Q: What chemical problem does this site pose?

A: The target, a DUF3024 domain-containing protein from Desulfuromonadia, presents strands and loops where leucines and a phenylalanine lie among amides, histidines and charged groups. A binder has to cover the greasy patches without stranding their polar neighbours. All structures and binding outcomes here are computed, and none comes from an assay.

Q: The target sequence is MRRMSTVMELPELLKKRAEKLLFTFCQQAADDEFRPRHIRYRIEGLHINLYEVRRSAQNPEQHKQLPMAKLRYSPELNQWTLHHQNGEHWQLYLNITPTLELSKLFSAIQQDPLGFFWQE

The starting design, a helical minibinder of 82 residues, is DEEEFEELEEAFLAGVGGEEDEEDRELLRAMLKELRQMMKRANKAWRRLLIEYMKTLLGSSPKYRRKILKAYGRKLRRRAAQ

A model of the two together, with the target as the first chain:
Amino acid sequence: MRRMSTVMELPELLKKRAEKLLFTFCQQAADDEFRPRHIRYRIEGLHINLYEVRRSAQNPEQHKQLPMAKLRYSPELNQWTLHHQNGEHWQLYLNITPTLELSKLFSAIQQDPLGFFWQE
Amino acid sequence: DEEEFEELEEAFLAGVGGEEDEEDRELLRAMLKELRQMMKRANKAWRRLLIEYMKTLLGSSPKYRRKILKAYGRKLRRRAAQ
Repeated sequence: MRRMSTVMELPELLKKRAEKLLFTFCQQAADDEFRPRHIRYRIEGLHINLYEVRRSAQNPEQHKQLPMAKLRYSPELNQWTLHHQNGEHWQLYLNITPTLELSKLFSAIQQDPLGFFWQE
Repeated sequence: DEEEFEELEEAFLAGVGGEEDEEDRELLRAMLKELRQMMKRANKAWRRLLIEYMKTLLGSSPKYRRKILKAYGRKLRRRAAQ
């Protein structure tokens, strides 16, 4: 007998829209002519977690998934917020306001004017 | 929420940087001024996120707080000068 989950999840329409935009974003990042980047995502509850996949310099046959960004959907706002790592915590990115347009958040991640999302 | 914001603001000014130089204190004051203006314009849900932001930053290491303040610093200084 299955227990009903109490974890909030994205509405199906919003999830489908997010997945479509995430696919395009990951593809565009991989296809960048000068600086290709390999990004994976996981949708967990109301969050989209983004990871950069890199080859290990010490062991080129191994790949590392490095957490880089979290997009959090607020049902109360009906908007997404962008977060960057702060050691063990996720910190709200103040340089962009909440928005329903994920493409704006992807652009902020790509531009990274404050140096919060991409590891060296 | 306004009371909680004021308590966090006082905690920042009193506790985080007893040995910080004046530049770091100036950046902190500019950040708090910006956060207060955001709070005045914010709806209830956004205010909660800003309170969460302050709590997370206050609970962070001094090294991380300095990194954050310096990263925002050019923007904060420009706005404070206006």

The first round makes Ala14Ser in the binder's helix 1, where the alanine has no lasting contact with the target. Does it hurt predicted binding?

A: No, predicted binding is essentially unchanged, and the starting design remains the baseline. The serine also stays clear of the target, which probably explains the indifference.

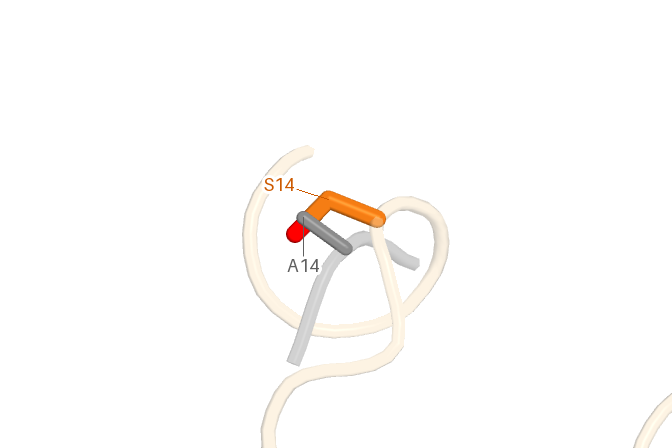
Ala14Ser has no target residue near enough to draw; close-ups show old side chains in gray, new ones in orange and target residues in blue. These views use one predicted model apiece and draw its polar contacts as dashes; the text counts only contacts that most of the models share.

Q: Next come Glu52Asp and Thr56Ile in helix 3, with Ile68Thr in helix 4. The old residues respectively form a salt bridge with target Arg72, touch Gln91 and rest against Phe116. Verdict?

A: Neutral in the predictions, so none is kept. The shorter Asp52 loses the bridge and Thr68 only grazes Phe116, while Ile56 adds target His89. Gains and losses may cancel.

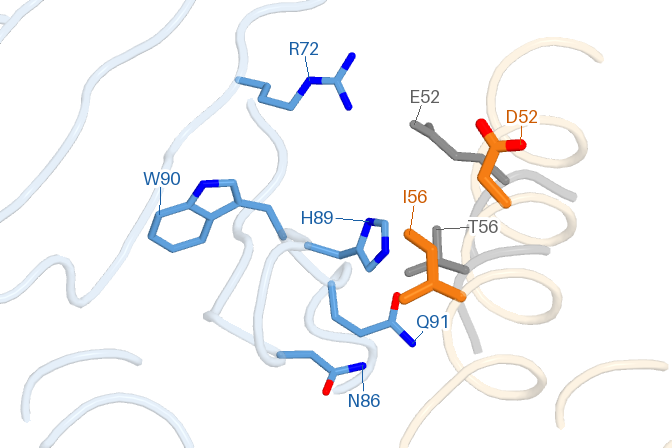
Thr56Ile and Glu52Asp are shown with target Arg72, Asn86, His89, Trp90 and Gln91.

Q: Binder Leu57, in helix 3, just brushes target Gln91. Is the Leu57Gln variant predicted to bind more tightly than the baseline?

A: No, far less tightly, and it is dropped. Gln57 meets Gln91 and hydrogen-bonds to the target's Leu92 backbone, but binder Tyr53 loses its hold on Gln91 and the Glu52 bridge breaks. The new amide seems to gain its bond by unsettling the helix's fit.

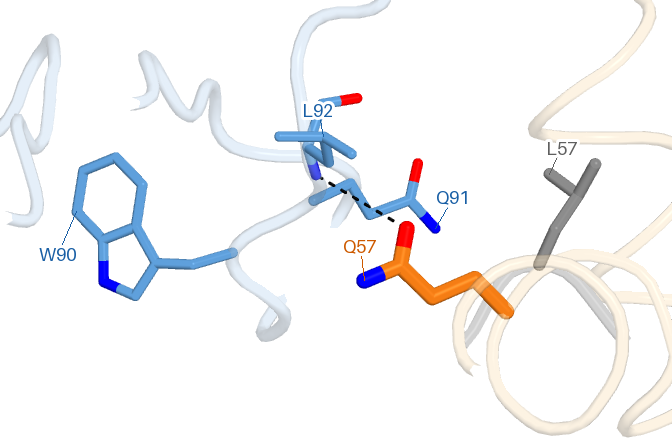
Leu57Gln is shown with target Trp90, Gln91 and Leu92.

Q: Binder Tyr53 lies against target Gln91, Leu92 and Leu94, with a backbone hydrogen bond to Gln91. Is it true that Tyr53Phe would leave binding unaffected?

A: No, predicted binding rises, and this becomes the baseline. Phe53 keeps all those contacts, so they don't explain the gain. Perhaps a ring without a hydroxyl is cheaper to bury beside leucines.

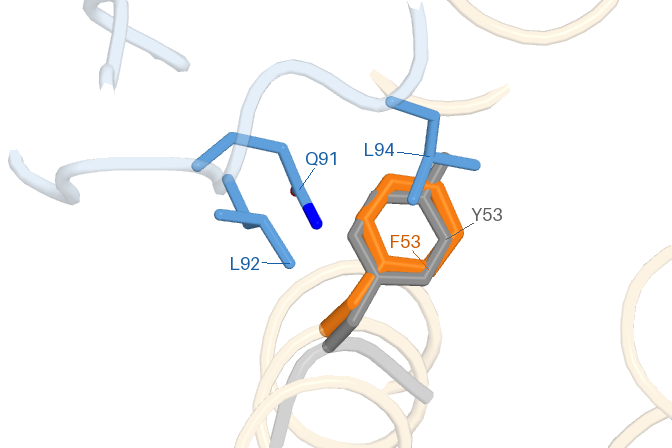
Tyr53Phe is shown with target Gln91, Leu92 and Leu94.

Q: Binder Leu49 lightly touches target Arg72, Leu77, Thr81 and Leu92, and Leu57 brushes Gln91. Binder Tyr72, in helix 4, contacts Leu94, Leu114 and Phe116 and hydrogen-bonds to the Leu94 backbone. How do Leu49Ile, Leu57Ile and Tyr72Phe look together?

A: Very poor: predicted binding deteriorates sharply, and they are discarded. No reliable bound arrangement emerges, so there are no contacts to read. Isoleucine's branching may strain the helix, and phenylalanine lacks the hydroxyl, but the effects can't be separated.

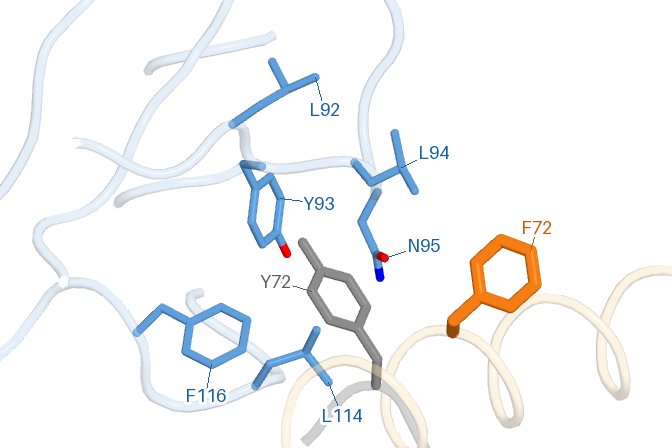
Tyr72Phe is shown with target Leu92, Tyr93, Leu94, Asn95, Leu114 and Phe116.

Q: Binder Ala71, in helix 4, sits against target Phe116. Does the Ala71Ser variant gain or lose affinity?

A: It loses predicted affinity, so the baseline stands. Ser71 still touches Phe116 but finds no hydrogen bond to the target, and binder Ile68 slips off His84, Asn86 and Gln91. In this setting the hydroxyl may be buried without a partner.

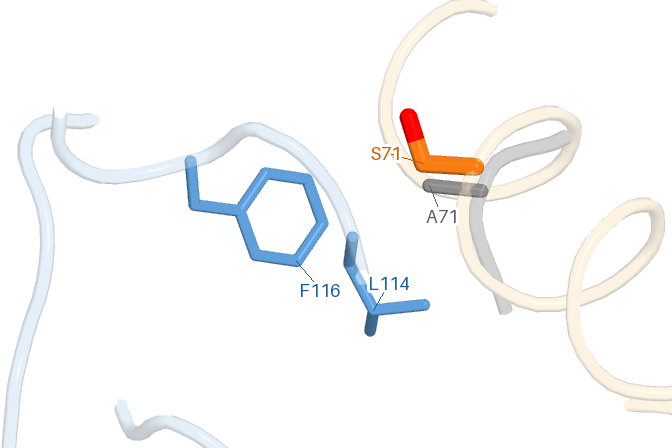
Ala71Ser is shown with target Leu114 and Phe116.

Q: Binder Arg48 forms a salt bridge with target Glu76, and Tyr72 still spans Leu94, Leu114 and Phe116. Do Arg48Glu and Tyr72Leu hurt binding?

A: Yes, they hurt predicted binding badly, and neither is kept. Glu48 puts a negative charge beside Glu76, while Leu72 retains only Leu94. Repulsion and the lost ring probably both contribute.

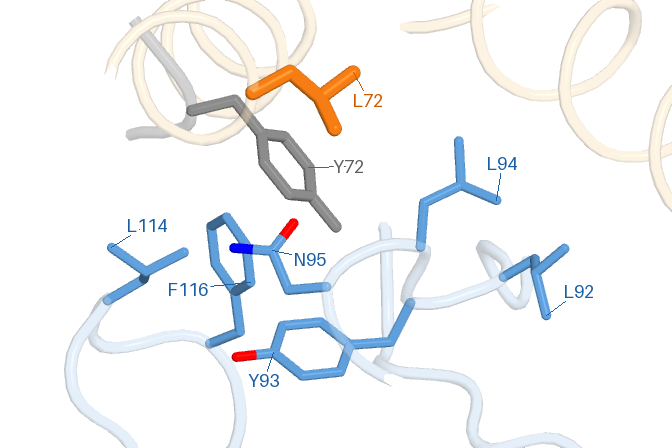
Tyr72Leu is shown with target Leu92, Tyr93, Leu94, Asn95, Leu114 and Phe116.

Q: Verdict on Arg48Val with Ala71Val, replacing the binder's partners for target Glu76 and Phe116?

A: Strongly detrimental in the predictions, so both are dropped. Val48 has no lasting target contact. Val71 touches Leu114 as well as Phe116, but binder Ile68 again leaves His84, Asn86 and Gln91. The bridge is gone, and the branched valine may wedge helix 4 out of place.

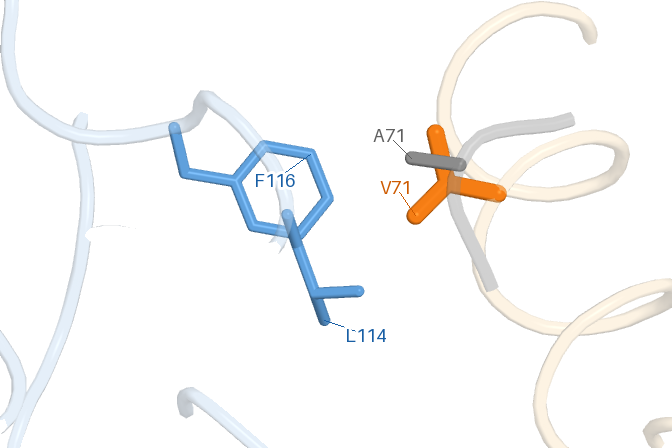
Ala71Val is shown with target Leu114 and Phe116.

Q: Binder Thr56 now touches target His89 and Gln91, and Tyr64, in helix 4, touches Asn86 and Gly87. With Thr56Ile and Tyr64Met, is predicted binding tighter than the baseline's?

A: Yes, tighter, and both are carried forward. Ile56 extends to Asn86, which Met64 also contacts. A flexible methionine beside a larger nonpolar neighbour may fit this strand better, though neither edit can claim the gain alone.

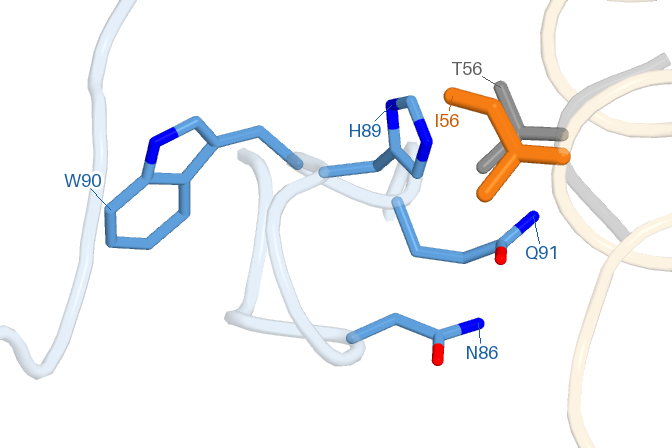
Thr56Ile is shown with target Asn86, His89, Trp90 and Gln91.

Q: Binder Leu57 brushes target Gln91, Ala71 now touches Leu114 and Phe116, and Lys75, in helix 4, grazes Asn95. Would Leu57Phe, Ala71Ser and Lys75Tyr leave binding unaffected?

A: No, predicted binding rises, and all three join the baseline. Phe57 still only skims Gln91, but Tyr75 lies against Asn95, and Ser71 hydrogen-bonds to Asn95 through backbone and side chain. Binder Lys67 gains bonds to the Leu114 and Gly115 backbone, while Tyr72 gives up its Leu94 bond and leaves Leu114 and Phe116. Helix 4 appears to resettle, giving the serine a partner it lacked earlier.

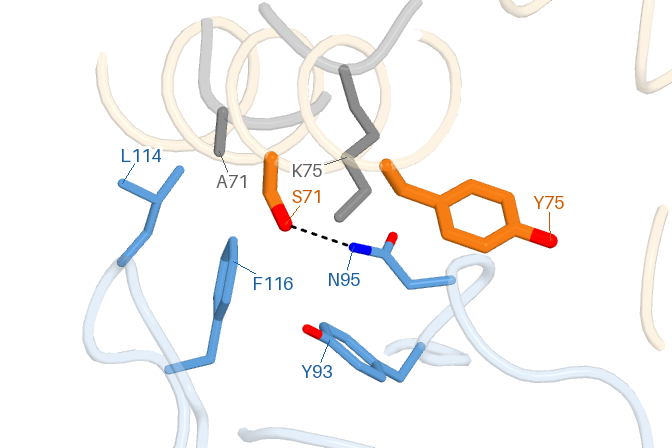
Ala71Ser and Lys75Tyr are shown with target Tyr93, Asn95, Leu114 and Phe116.

Q: Binder Tyr72 now rests on target Leu94 and Asn95. How does Tyr72Leu look by itself?

A: Poor: predicted binding deteriorates, and the tyrosine stays. Leu72 misses Asn95, and binder Met31, Leu35 and Met38 all lose Leu94. The tyrosine seems to help organise the nonpolar cluster around that target leucine.

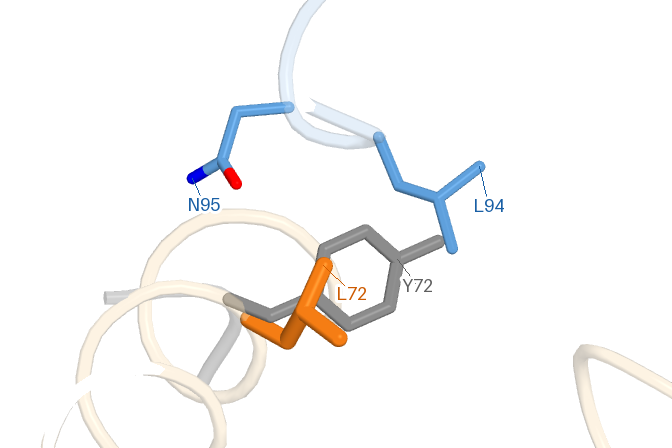
Tyr72Leu is shown with target Leu94 and Asn95.

Q: Binder Ala45, in helix 3, sits against target Glu76 and Leu77, and Met64 against Asn86. Do Ala45His and Met64His gain or lose affinity?

A: They lose a great deal of predicted affinity and are discarded. His45 keeps only Leu77, His64 merely skims Asn86 and Gly87, and binder Lys67 loses its bond to Leu114. Stiff polar rings may fit poorly at either spot.

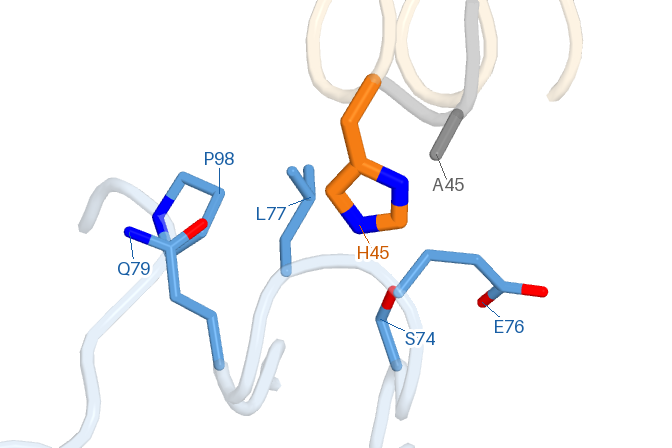
Ala45His is shown with target Ser74, Glu76, Leu77, Gln79 and Pro98.

Q: Binder Leu49 lightly touches target Arg72, Leu77, Thr81, His83 and Leu92. Ser71 bonds to Asn95 and contacts Leu114 and Phe116. Do Leu49Ser and Ser71Thr hurt binding?

A: Yes, predicted binding suffers severely, and the baseline stands. No dependable complex is predicted, so contacts offer no explanation. Ser49 might leave a cavity, and threonine's extra methyl might crowd position 71.

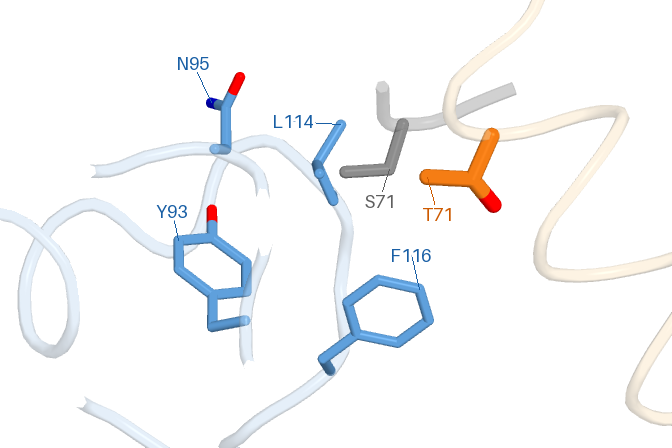
Ser71Thr is shown with target Tyr93, Asn95, Leu114 and Phe116.

Q: Binder Ala45 touches target Glu76 and Leu77, Trp46 covers Leu92 and Pro98, and Ser71 bonds to Asn95. Verdict on Ala45Tyr, Trp46Val and Ser71Ala?

A: Detrimental in the predictions, so none is kept. Tyr45 touches Ser74 and Leu77, Val46 reaches only Leu77, and Ala71 keeps just the backbone bond to Asn95 alongside its nonpolar contacts. The Arg48 bridge also breaks. Any of these losses could be responsible.

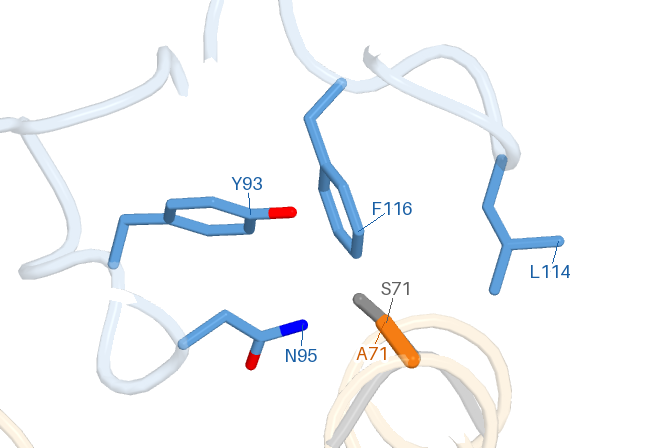
Ser71Ala is shown with target Tyr93, Asn95, Leu114 and Phe116.

Q: Binder Leu50, in helix 3, grazes target Leu92 and Leu94, and Lys70, in helix 4, grazes Leu114. Is the variant with Leu50Glu and Lys70Glu predicted to bind more tightly than the baseline?

A: No, much less tightly, and it is dropped. Neither glutamate stays in contact with the target. Binder Trp46 leaves Leu92, and the bonds from Ser60 to Asn86 and Lys67 to Leu114 disappear. Charge is probably costly beside these leucines, however light the original contacts.

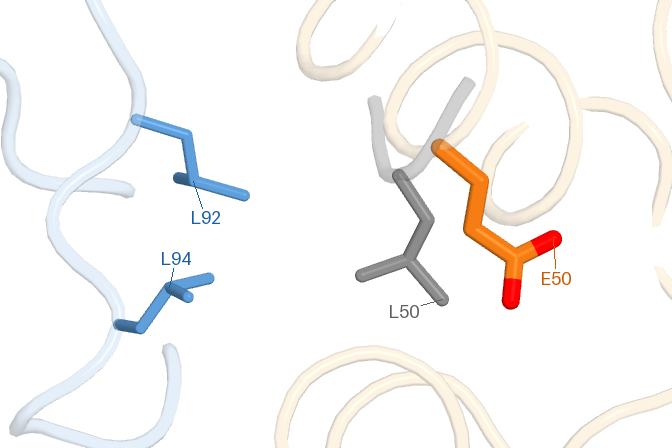
Leu50Glu is shown with target Leu92 and Leu94.

Q: Binder Leu49 keeps its light contacts, Lys67 bonds to the target's Leu114 and Gly115 backbone, and Tyr72 rests on Leu94 and Asn95. Would Leu49Phe, Lys67Arg and Tyr72Phe leave binding unaffected?

A: No, predicted binding drops steeply, and all are rejected. Phe49 presses on target Arg72, Ser74, Leu77 and Thr81, but Arg67 loses Leu114, Phe72 loses Asn95, and binder Met31, Leu35 and Met38 leave Leu94. The larger ring at 49 may prop the surfaces apart, though the same cluster loosens when Tyr72 alone is replaced.

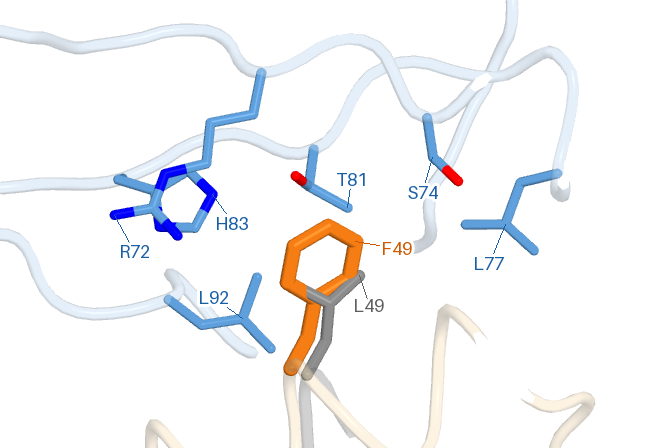
Leu49Phe is shown with target Arg72, Ser74, Leu77, Thr81, His83 and Leu92.

Q: Binder Ile56 contacts target Asn86, His89 and Gln91, and Arg74, in helix 4, touches Pro113. How do Ile56Thr and Arg74Met look?

A: Unremarkable, with predicted binding about the same, so the baseline stays. Thr56 keeps the same partners, and Met74 adds Leu114. Position 56 seems to accept either branched residue, hinting that Met64 mattered more in their shared round.

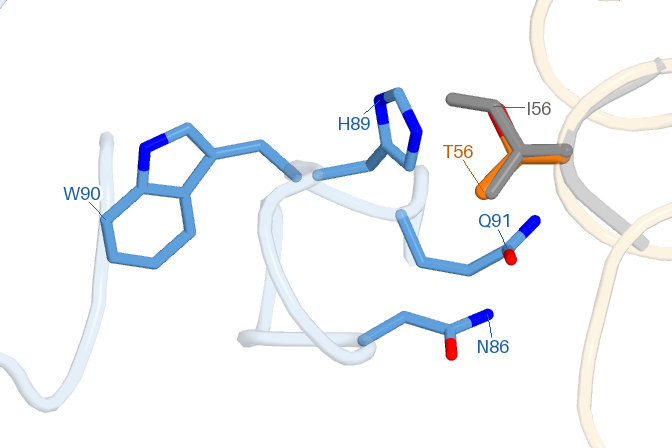
Ile56Thr is shown with target Asn86, His89, Trp90 and Gln91.

Q: Which design is best overall?

A: The one carrying Tyr53Phe, Thr56Ile, Leu57Phe, Tyr64Met, Ala71Ser and Lys75Tyr. It is predicted to bind far better than the start, with a confidently modelled interface.

Its sequence is DEEEFEELEEAFLAGVGGEEDEEDRELLRAMLKELRQMMKRANKAWRRLLIEFMKIFLGSSPKMRRKILKSYGRYLRRRAAQ

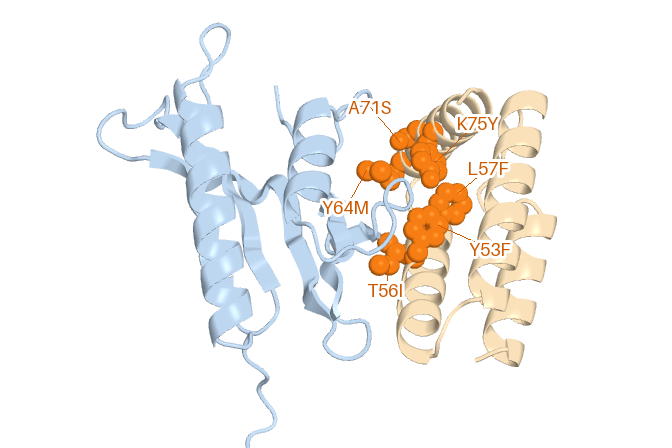
The final complex has the target in pale blue, the binder in pale orange and side chains that differ from the start as orange spheres.

Q: What does this target want from a binder?

A: The predictions favor a nonpolar centre over target Leu92 and Leu94, built from binder Trp46, Phe53 and Tyr72 with Met31, Leu35 and Met38. Single edits support phenylalanine over tyrosine at 53 and tyrosine over leucine at 72.

Around that centre they favor polar partners: Arg48 for target Glu76, Lys67 for the Leu114 and Gly115 backbone, and Ser71 with Tyr75 at Asn95. Serine at 71 appears useful only when it can reach that partner. Met64 suits target Asn86, Ala45 is best left small, and Leu49 and Leu50 are best kept. These preferences come mostly from grouped edits and are less certain. Positions 14, 52, 56 and 74 look more tolerant.

The predictions argue against glutamine at 57, negative charge facing Glu76 or the target's leucines, and branched side chains at 71. They also warn against judging an edit by its own contacts, since a side chain can touch more of the target while loosening its neighbours.